# Changing a nanobody against an ABM domain-containing protein from Chloroflexota

Target, the ABM domain-containing protein: MGIRLVVSMQALPGKREVFIEESRQNAARVQNEKGCIEFKYLQDIEDPDNFILLENWADQESLELHWEGLRSRPPRSEEIRIMHGMERYEYTEGN

Starting nanobody, numbered sequentially along the chain: QVQLVESGGGLVQAGGSLRLSCAASGSVSGFNYVGWYRQAPGKQRELVAAILSLGITAYADSVKGRFTISRDNAKNTVYLQMNSLKPGDTAVYYCNLKLSRGFLFKSYWGQGTQVTVSS

Here is the predicted structure of the unmutated complex.
Amino acid sequence: MGIRLVVSMQALPGKREVFIEESRQNAARVQNEKGCIEFKYLQDIEDPDNFILLENWADQESLELHWEGLRSRPPRSEEIRIMHGMERYEYTEGN
Amino acid sequence: QVQLVESGGGLVQAGGSLRLSCAASGSVSGFNYVGWYRQAPGKQRELVAAILSLGITAYADSVKGRFTISRDNAKNTVYLQMNSLKPGDTAVYYCNLKLSRGFLFKSYWGQGTQVTVSS
Repeated sequence: MGIRLVVSMQALPGKREVFIEESRQNAARVQNEKGCIEFKYLQDIEDPDNFILLENWADQESLELHWEGLRSRPPRSEEIRIMHGMERYEYTEGN
Repeated sequence: QVQLVESGGGLVQAGGSLRLSCAASGSVSGFNYVGWYRQAPGKQRELVAAILSLGITAYADSVKGRFTISRDNAKNTVYLQMNSLKPGDTAVYYCNLKLSRGFLFKSYWGQGTQVTVSS
């Protein structure tokens, strides 16, 4: 069972470029993790300080390994961005 | 349906003050996020002040100490108090409201209010 995450984030005032650069580096690192199908940041056309992170994980085990990796790293600063929310969708691949 | 109306813009001398208002009407059950943005000609829209549902505020360095964002939940209104205005603050100011709606956040923009700071 695959997992789609849609994470809504807001760069705090004046932090757009720092957020973009840190996010670019984060995506480059995460895209090579086991079971990572997609890890992509998208910028809102109407709000350049608002972003969507699209994650796609092959299974729950892969996502849990990713979260384990996050706990062993310094957390991203809440002085740069906030998360508005996260939506989780579980799916079975169809043909 | 939510509608936002900005007001309080105008022409002011450098060093002066203005208070912007963003009044929300319609089906509003509280704010998750309100941001004040500004856009000068030829520039991207930029977020300068934000207030969250828990009352946490944040400001761009360029306005910190001069601008104060606040809200009045009874009136569904968010304010931006702008003091010590500079010509570089000249822009159209927009408010943005984000609300949780099911699986997604709904985003609403006002039409904007012009602020012009003369030297």

Nothing here was measured: all structures and binding effects are computational predictions.

## 1. Leu52Asn and Phe103Leu

Leu52Asn with Phe103Leu was likely a large setback for predicted binding. The binder's Leu52, in CDR2, had rested against target Ile82, and its Phe103, in CDR3, against target Glu87. The variant had no reliable bound pose. Polar asparagine may be a poor partner for isoleucine, but either change could have been responsible. The starting sequence remained the working design.

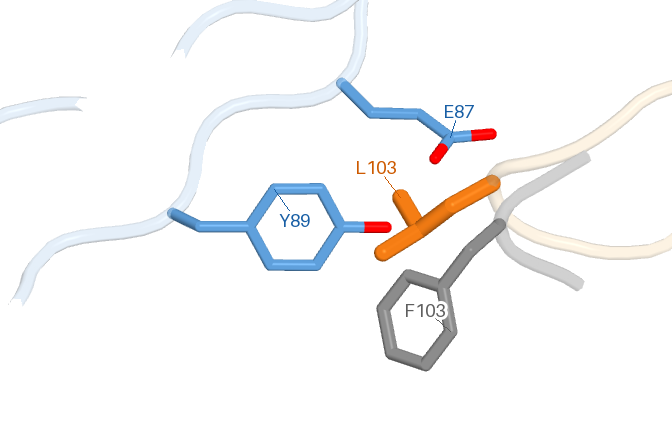
Phe103Leu laid onto the earlier pose near target Glu87 and Tyr89, with the old side chain gray, the new one orange and target residues blue. In every panel, a dashed line is a polar contact in that particular model; only those that persist from model to model count as bonds in the text.

## 2. Lys98Tyr and Phe103Tyr

The Lys98Tyr, Phe103Tyr variant showed far poorer predicted binding and was dropped. Lys98, in CDR3, had formed a salt bridge with target Asp47, hydrogen-bonded to Gln10 and lain against His84. Uncharged tyrosine cannot make that salt bridge, which may explain why no convincing complex emerged, though the hydroxyl added at 103 could also have mattered.

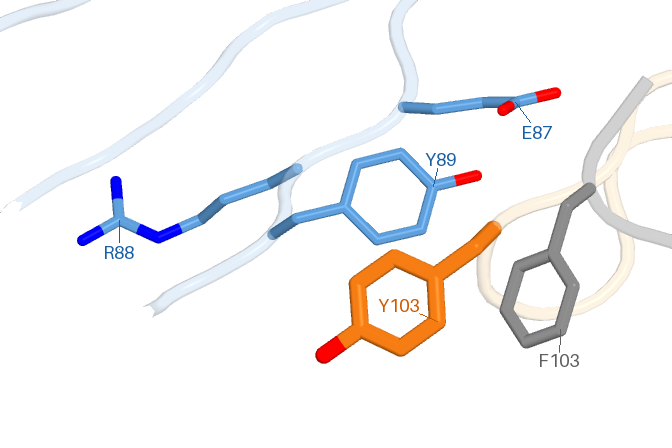
Phe103Tyr beside target Glu87, Arg88 and Tyr89.

## 3. Tyr33Gln and Leu52Met

My guess from the predictions was that Tyr33Gln with Leu52Met greatly weakened binding. Tyr33, in CDR1, had covered target Gln10 and His84, while Leu52 met Ile82. The variant could not be placed with confidence and was discarded. Methionine kept position 52 hydrophobic, so polar glutamine at 33 seemed the likelier cause.

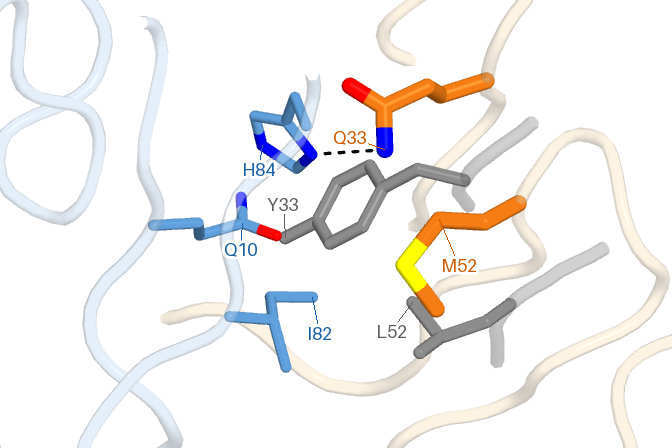
Tyr33Gln and Leu52Met with target Gln10, Ile82 and His84.

## 4. Leu52Phe and Lys98Arg

Following Leu52Phe and Lys98Arg, the binder was predicted to bind much more weakly, and neither was kept. No dependable pose showed what became of their contacts. Arginine preserves the positive charge, but its broad tip may not fit where lysine reached target Gln10 and Asp47. The larger ring beside target Ile82 was not tested separately.

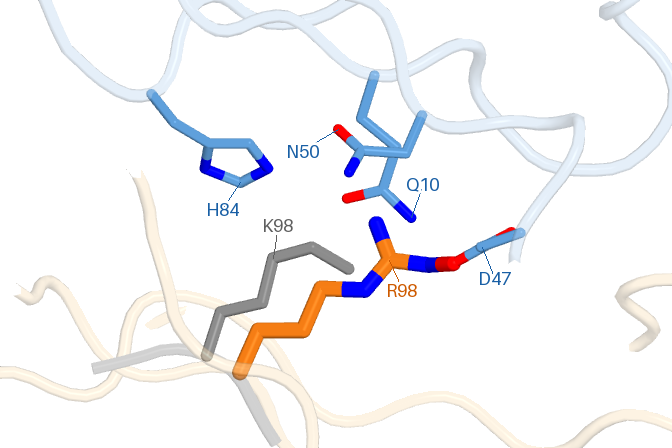
Lys98Arg among target Gln10, Asp47, Asn50 and His84.

## 5. Leu104Gln and Phe105Asn

The likely effect of Leu104Gln with Phe105Asn was that modelled binding got far weaker. In CDR3, Leu104 had lain along target Glu87 and hydrogen-bonded to it through the backbone, while Phe105 leaned on target His84. Making both neighbors polar may have removed too much hydrophobic cover from that strand. The variant found no clear pose and was set aside.

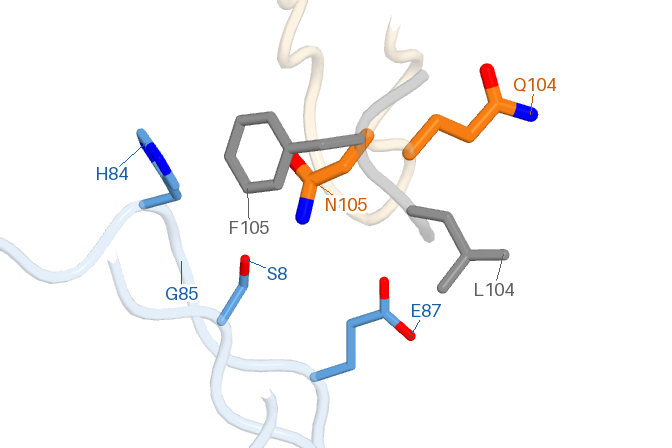
Leu104Gln and Phe105Asn laid onto the earlier pose near target Ser8, His84, Gly85 and Glu87.

## 6. Tyr59Trp and Phe103Ile

Modelling Tyr59Trp with Phe103Ile suggested far poorer binding, so the working design stood. Tyr59, in CDR2, had only grazed target Pro13, whereas Phe103 sat against target Glu87. Branched isoleucine may substitute badly for a flat ring, but without a trustworthy pose the bulky tryptophan could not be excluded.

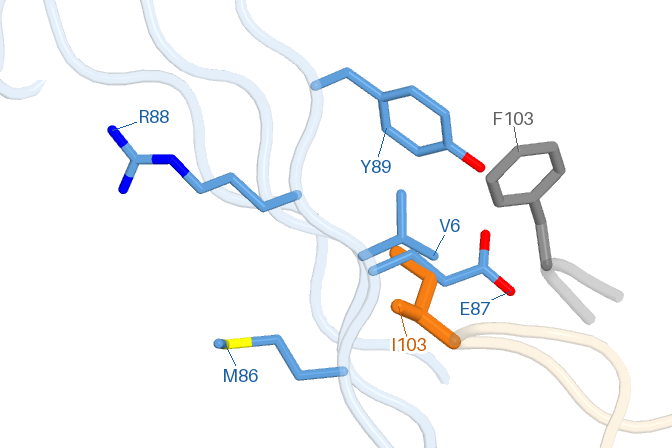
Phe103Ile laid onto the earlier pose near target Val6, Met86, Glu87, Arg88 and Tyr89.

## 7. Leu52Phe and Ala58Ser

Leu52Phe with Ala58Ser was likely an improvement in predicted binding, and this became the working design. Phe52 kept the contact with target Ile82 and also reached Leu12. Ser58, in CDR2, stayed against target Pro13 as alanine had, while Lys98 lost its hydrogen bond to target Gln10.

Wider hydrophobic contact was a plausible source of the gain, although serine may have contributed. Phe52's acceptability here also pointed suspicion at Arg98 in design 4.

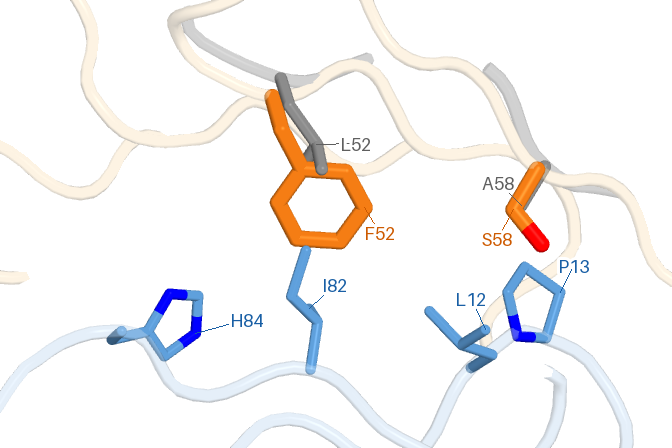
Leu52Phe and Ala58Ser with target Leu12, Pro13, Ile82 and His84.

## 8. Phe103His

The Phe103His variant showed essentially unchanged predicted binding and was not adopted. Histidine lay against target Glu87 as phenylalanine had, though Leu104 lost its backbone hydrogen bond to that residue. A compact, flat ring apparently sufficed, even a more polar one.

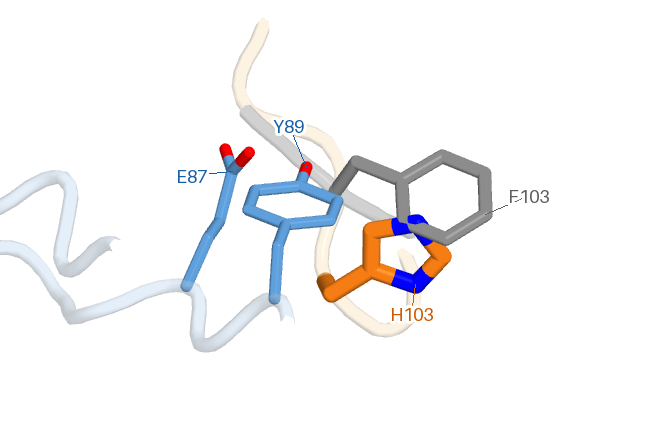
Phe103His beside target Glu87 and Tyr89.

## 9. Phe52Leu and Gly102Val

My guess from the predictions was that Phe52Leu with Gly102Val weakened binding. Leu52 retained target Ile82 but no longer reached Leu12. In CDR3, Gly102 had brushed target Glu87, and valine made no lasting contact. Lys98 regained its bond to target Gln10, but Phe105 came off His84. Less hydrophobic contact or a stiffer loop could each explain the decline, and Phe52 and Gly102 stayed.

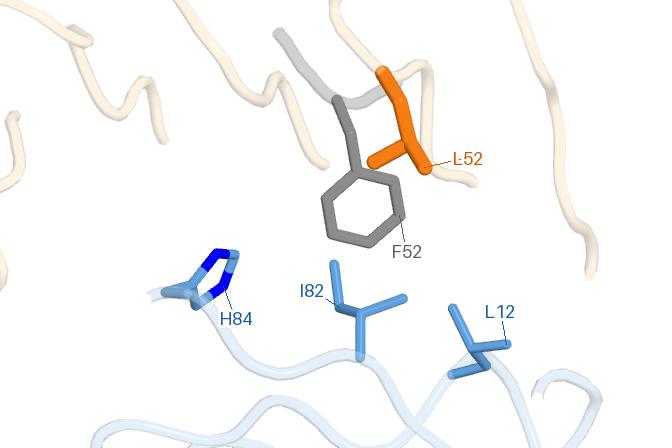
Phe52Leu with target Leu12, Ile82 and His84.

## 10. Tyr33Met

Following Tyr33Met, the binder was predicted to bind more strongly, and the change joined the working design. Methionine still covered target Gln10 and His84, but gave up the hydrogen bond that tyrosine had been making to Gln10.

Lys98 now bonded to Gln10 again, the binder's Asn32 hydrogen-bonded to target His84, and its Ala50 met target Pro13. Leu104 lost its backbone bond to target Glu87. A slimmer, flexible hydrophobic side chain probably let its neighbors settle closer.

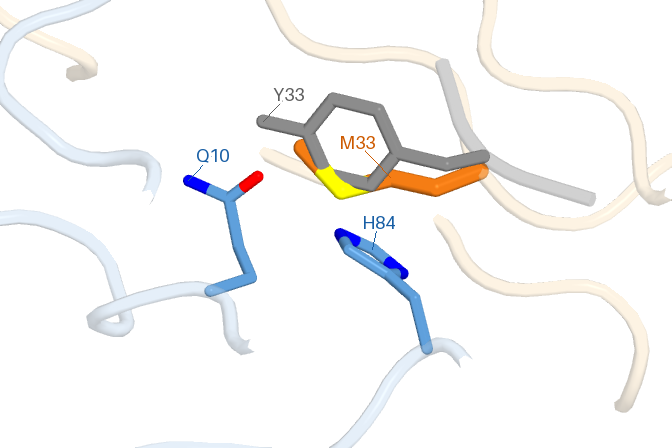
Tyr33Met against target Gln10 and His84.

## 11. Ser58Leu and Phe103Leu

The likely effect of Ser58Leu with Phe103Leu was that modelled binding got much weaker, and both were rejected. No credible pose remained. Small side chains had fitted against target Pro13, so leucine at 58 may have crowded it, while the other change removed the ring beside target Glu87.

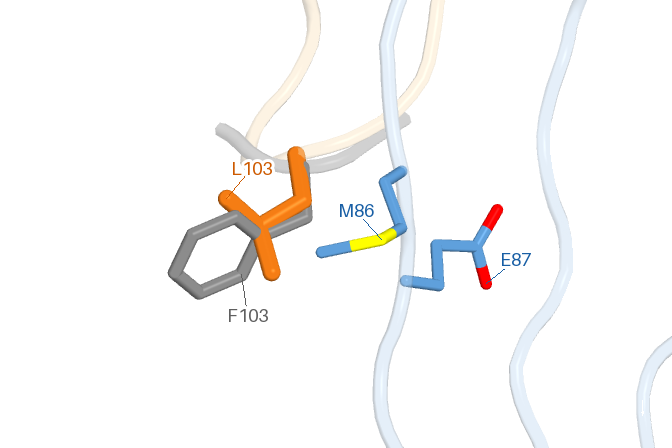
Phe103Leu laid onto the earlier pose near target Met86 and Glu87.

## 12. Tyr59Arg and Phe105Ser

Modelling Tyr59Arg with Phe105Ser suggested about the same binding, and the working design was retained. Arg59, like tyrosine, only skimmed target Pro13. Phe105 had contacted target Ser8 and His84, whereas serine hardly reached His84, and Ala50 slipped off target Pro13. The contacts did not explain why these losses cost so little, but a ring at 105 was evidently dispensable in this pairing.

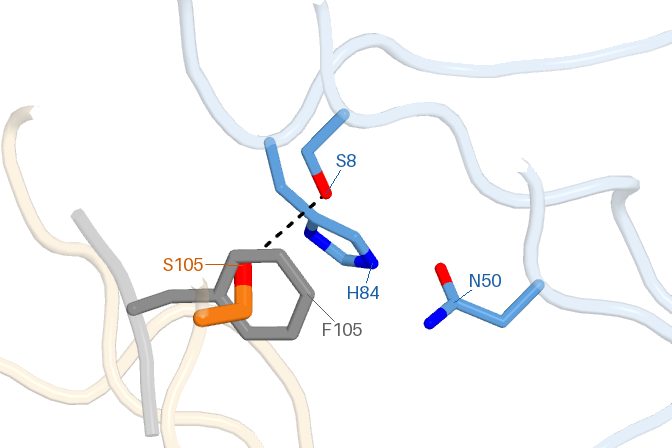
Phe105Ser near target Ser8, Asn50 and His84.

## 13. Phe103Leu and Leu104Phe

Phe103Leu with Leu104Phe was likely a setback for predicted binding and was not kept. Leu103 touched target Val6 as well as Glu87, while Phe104 moved from Glu87 to target Ile52. The binder's Asn32 lost its bond to His84, and Lys98 lost both Gln10 and His84. The new hydrophobic contacts apparently came with a shift that disturbed more valuable ones.

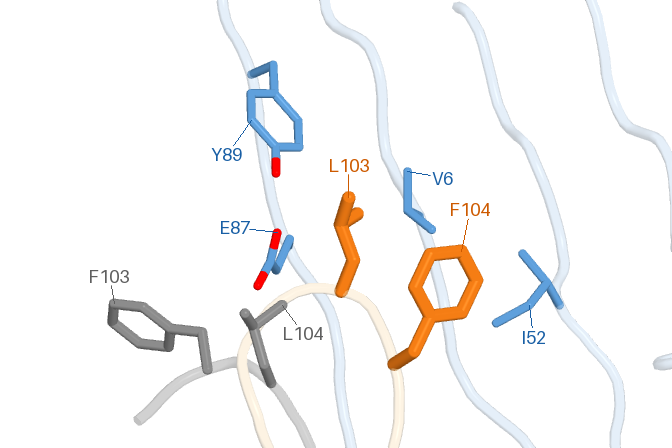
Phe103Leu and Leu104Phe, with the old binder laid onto the new pose, near target Val6, Ile52, Glu87 and Tyr89.

## 14. Ala50Ser and Phe103Tyr

The Ala50Ser, Phe103Tyr variant showed far poorer predicted binding and was abandoned without a reliable pose. Ala50, in CDR2, had touched target Pro13, and Phe103 target Glu87. Each change added a hydroxyl, which can be costly if buried without a partner. Tyr103 had also featured in design 2, but was never tested alone.

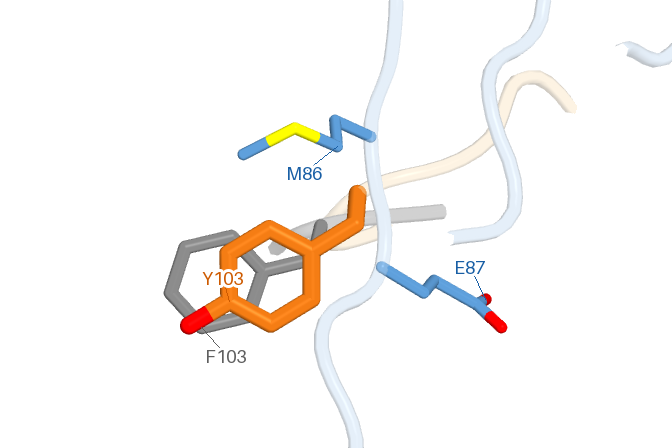
Phe103Tyr beside target Met86 and Glu87.

## 15. Ser58Leu and Phe105Thr

My guess from the predictions was that Ser58Leu with Phe105Thr greatly weakened binding, so neither was carried forward. With no settled pose, their effects at target Pro13, Ser8 and His84 could not be traced. Since serine had been tolerated at 105, and design 11 also contained Leu58, crowding at Pro13 was the more economical explanation.

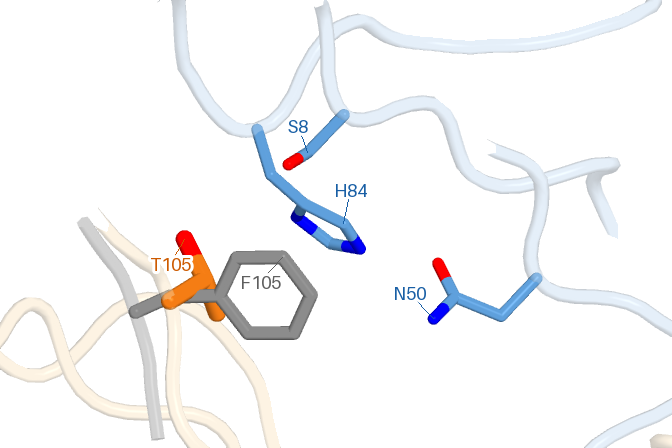
Phe105Thr laid onto the earlier pose near target Ser8, Asn50 and His84.

## 16. Leu104Phe

Following Leu104Phe, the binder was predicted to bind about as strongly as before, and leucine stayed. The ring lay against target Glu87 just as leucine had, so either hydrophobic side chain seemed to serve. This suggested that the decline in design 13 came from Leu103 or from the combination.

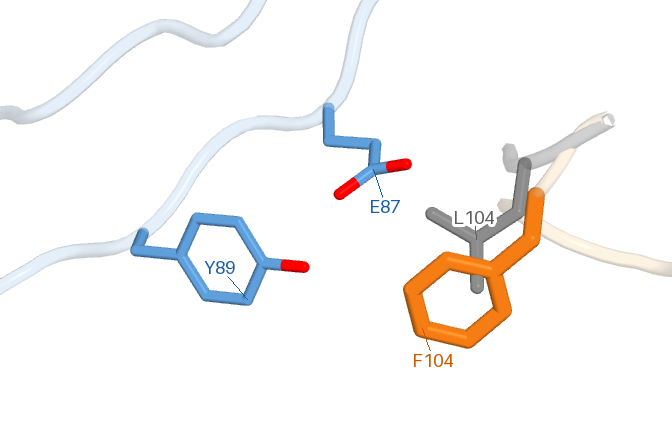
Leu104Phe beside target Glu87 and Tyr89.

## 17. Met33Phe and Lys98Pro

The likely effect of Met33Phe with Lys98Pro was that modelled binding got weaker, and the pair was dropped. Phe33 still covered target Gln10 and His84. Pro98 touched His84 but, lacking lysine's charged amine, lost the Asp47 salt bridge and the Gln10 hydrogen bond. The binder's Asn32 also lost its bond to His84. These polar losses probably mattered, though restoring a ring at 33 may have contributed.

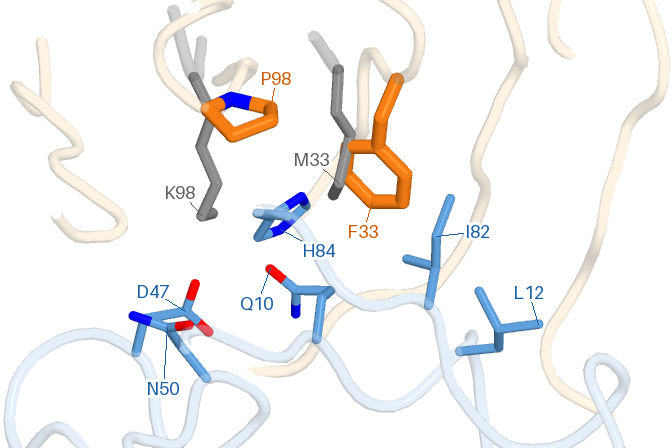
Met33Phe and Lys98Pro among target Gln10, Leu12, Asp47, Asn50, Ile82 and His84.

## 18. Phe52Met and Lys106Glu

Modelling Phe52Met with Lys106Glu suggested better binding, and both joined the working design. Met52 kept target Leu12 but released Ile82, which Met33 now reached. The binder's framework Leu47 also met Leu12, and its Asn32 gained a hydrogen bond to the backbone of target Met83.

Flexible methionine may have let these neighbors fit more closely. Position 106, in CDR3, made no persistent target contact before or after, so any benefit from reversing its charge was presumably indirect. The credit could not be divided.

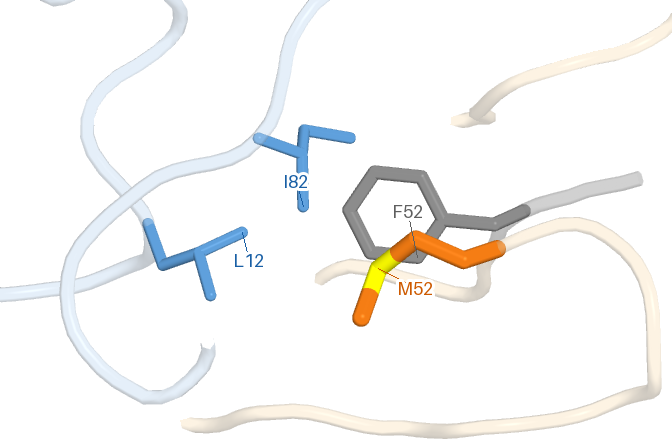
Phe52Met with target Leu12 and Ile82.

## What this target wants from a binder

Design 18 was the best overall, with a confidently modelled interface and far better predicted binding than the start. It carried Tyr33Met, Leu52Met, Ala58Ser and Lys106Glu.

Final sequence: QVQLVESGGGLVQAGGSLRLSCAASGSVSGFNMVGWYRQAPGKQRELVAAIMSLGITSYADSVKGRFTISRDNAKNTVYLQMNSLKPGDTAVYYCNLKLSRGFLFESYWGQGTQVTVSS

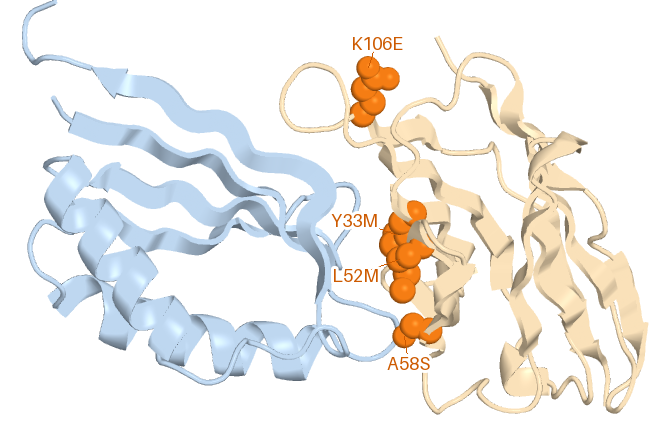
The final complex, with the target pale blue, the binder pale orange and side chains that differ from the start as orange spheres.

The predictions favored a polar core, with the binder's Lys98 and framework Tyr37 both engaging target Gln10 and Asp47. Other framework residues, never varied, supported it: Gln44 and Arg45 bonded to target Arg16, Leu47 met Leu12, Pro13 and Asp49, and Trp109 lay against Asp47.

Beside that core, they favored flexible hydrophobic side chains at binder positions 33 and 52, covering target Leu12, Ile82 and His84 and leaving room for Asn32 to hydrogen-bond. Small residues at 50, 58 and 60 suited target Pro13. In CDR3, leucine or phenylalanine served at 104, with Leu104 finally spanning the target strands at Val6 to Ser8 and Gly85 to Glu87. Phenylalanine or histidine served at 103, while 105 tolerated serine in one pairing.

The predictions argued against replacing Lys98, even with arginine, and against leucine at 58, polar amides at 33, 52, 104 or 105, and leucine, isoleucine or tyrosine at 103. All of those warnings came from paired changes, so each is less certain than the outcome of its pair.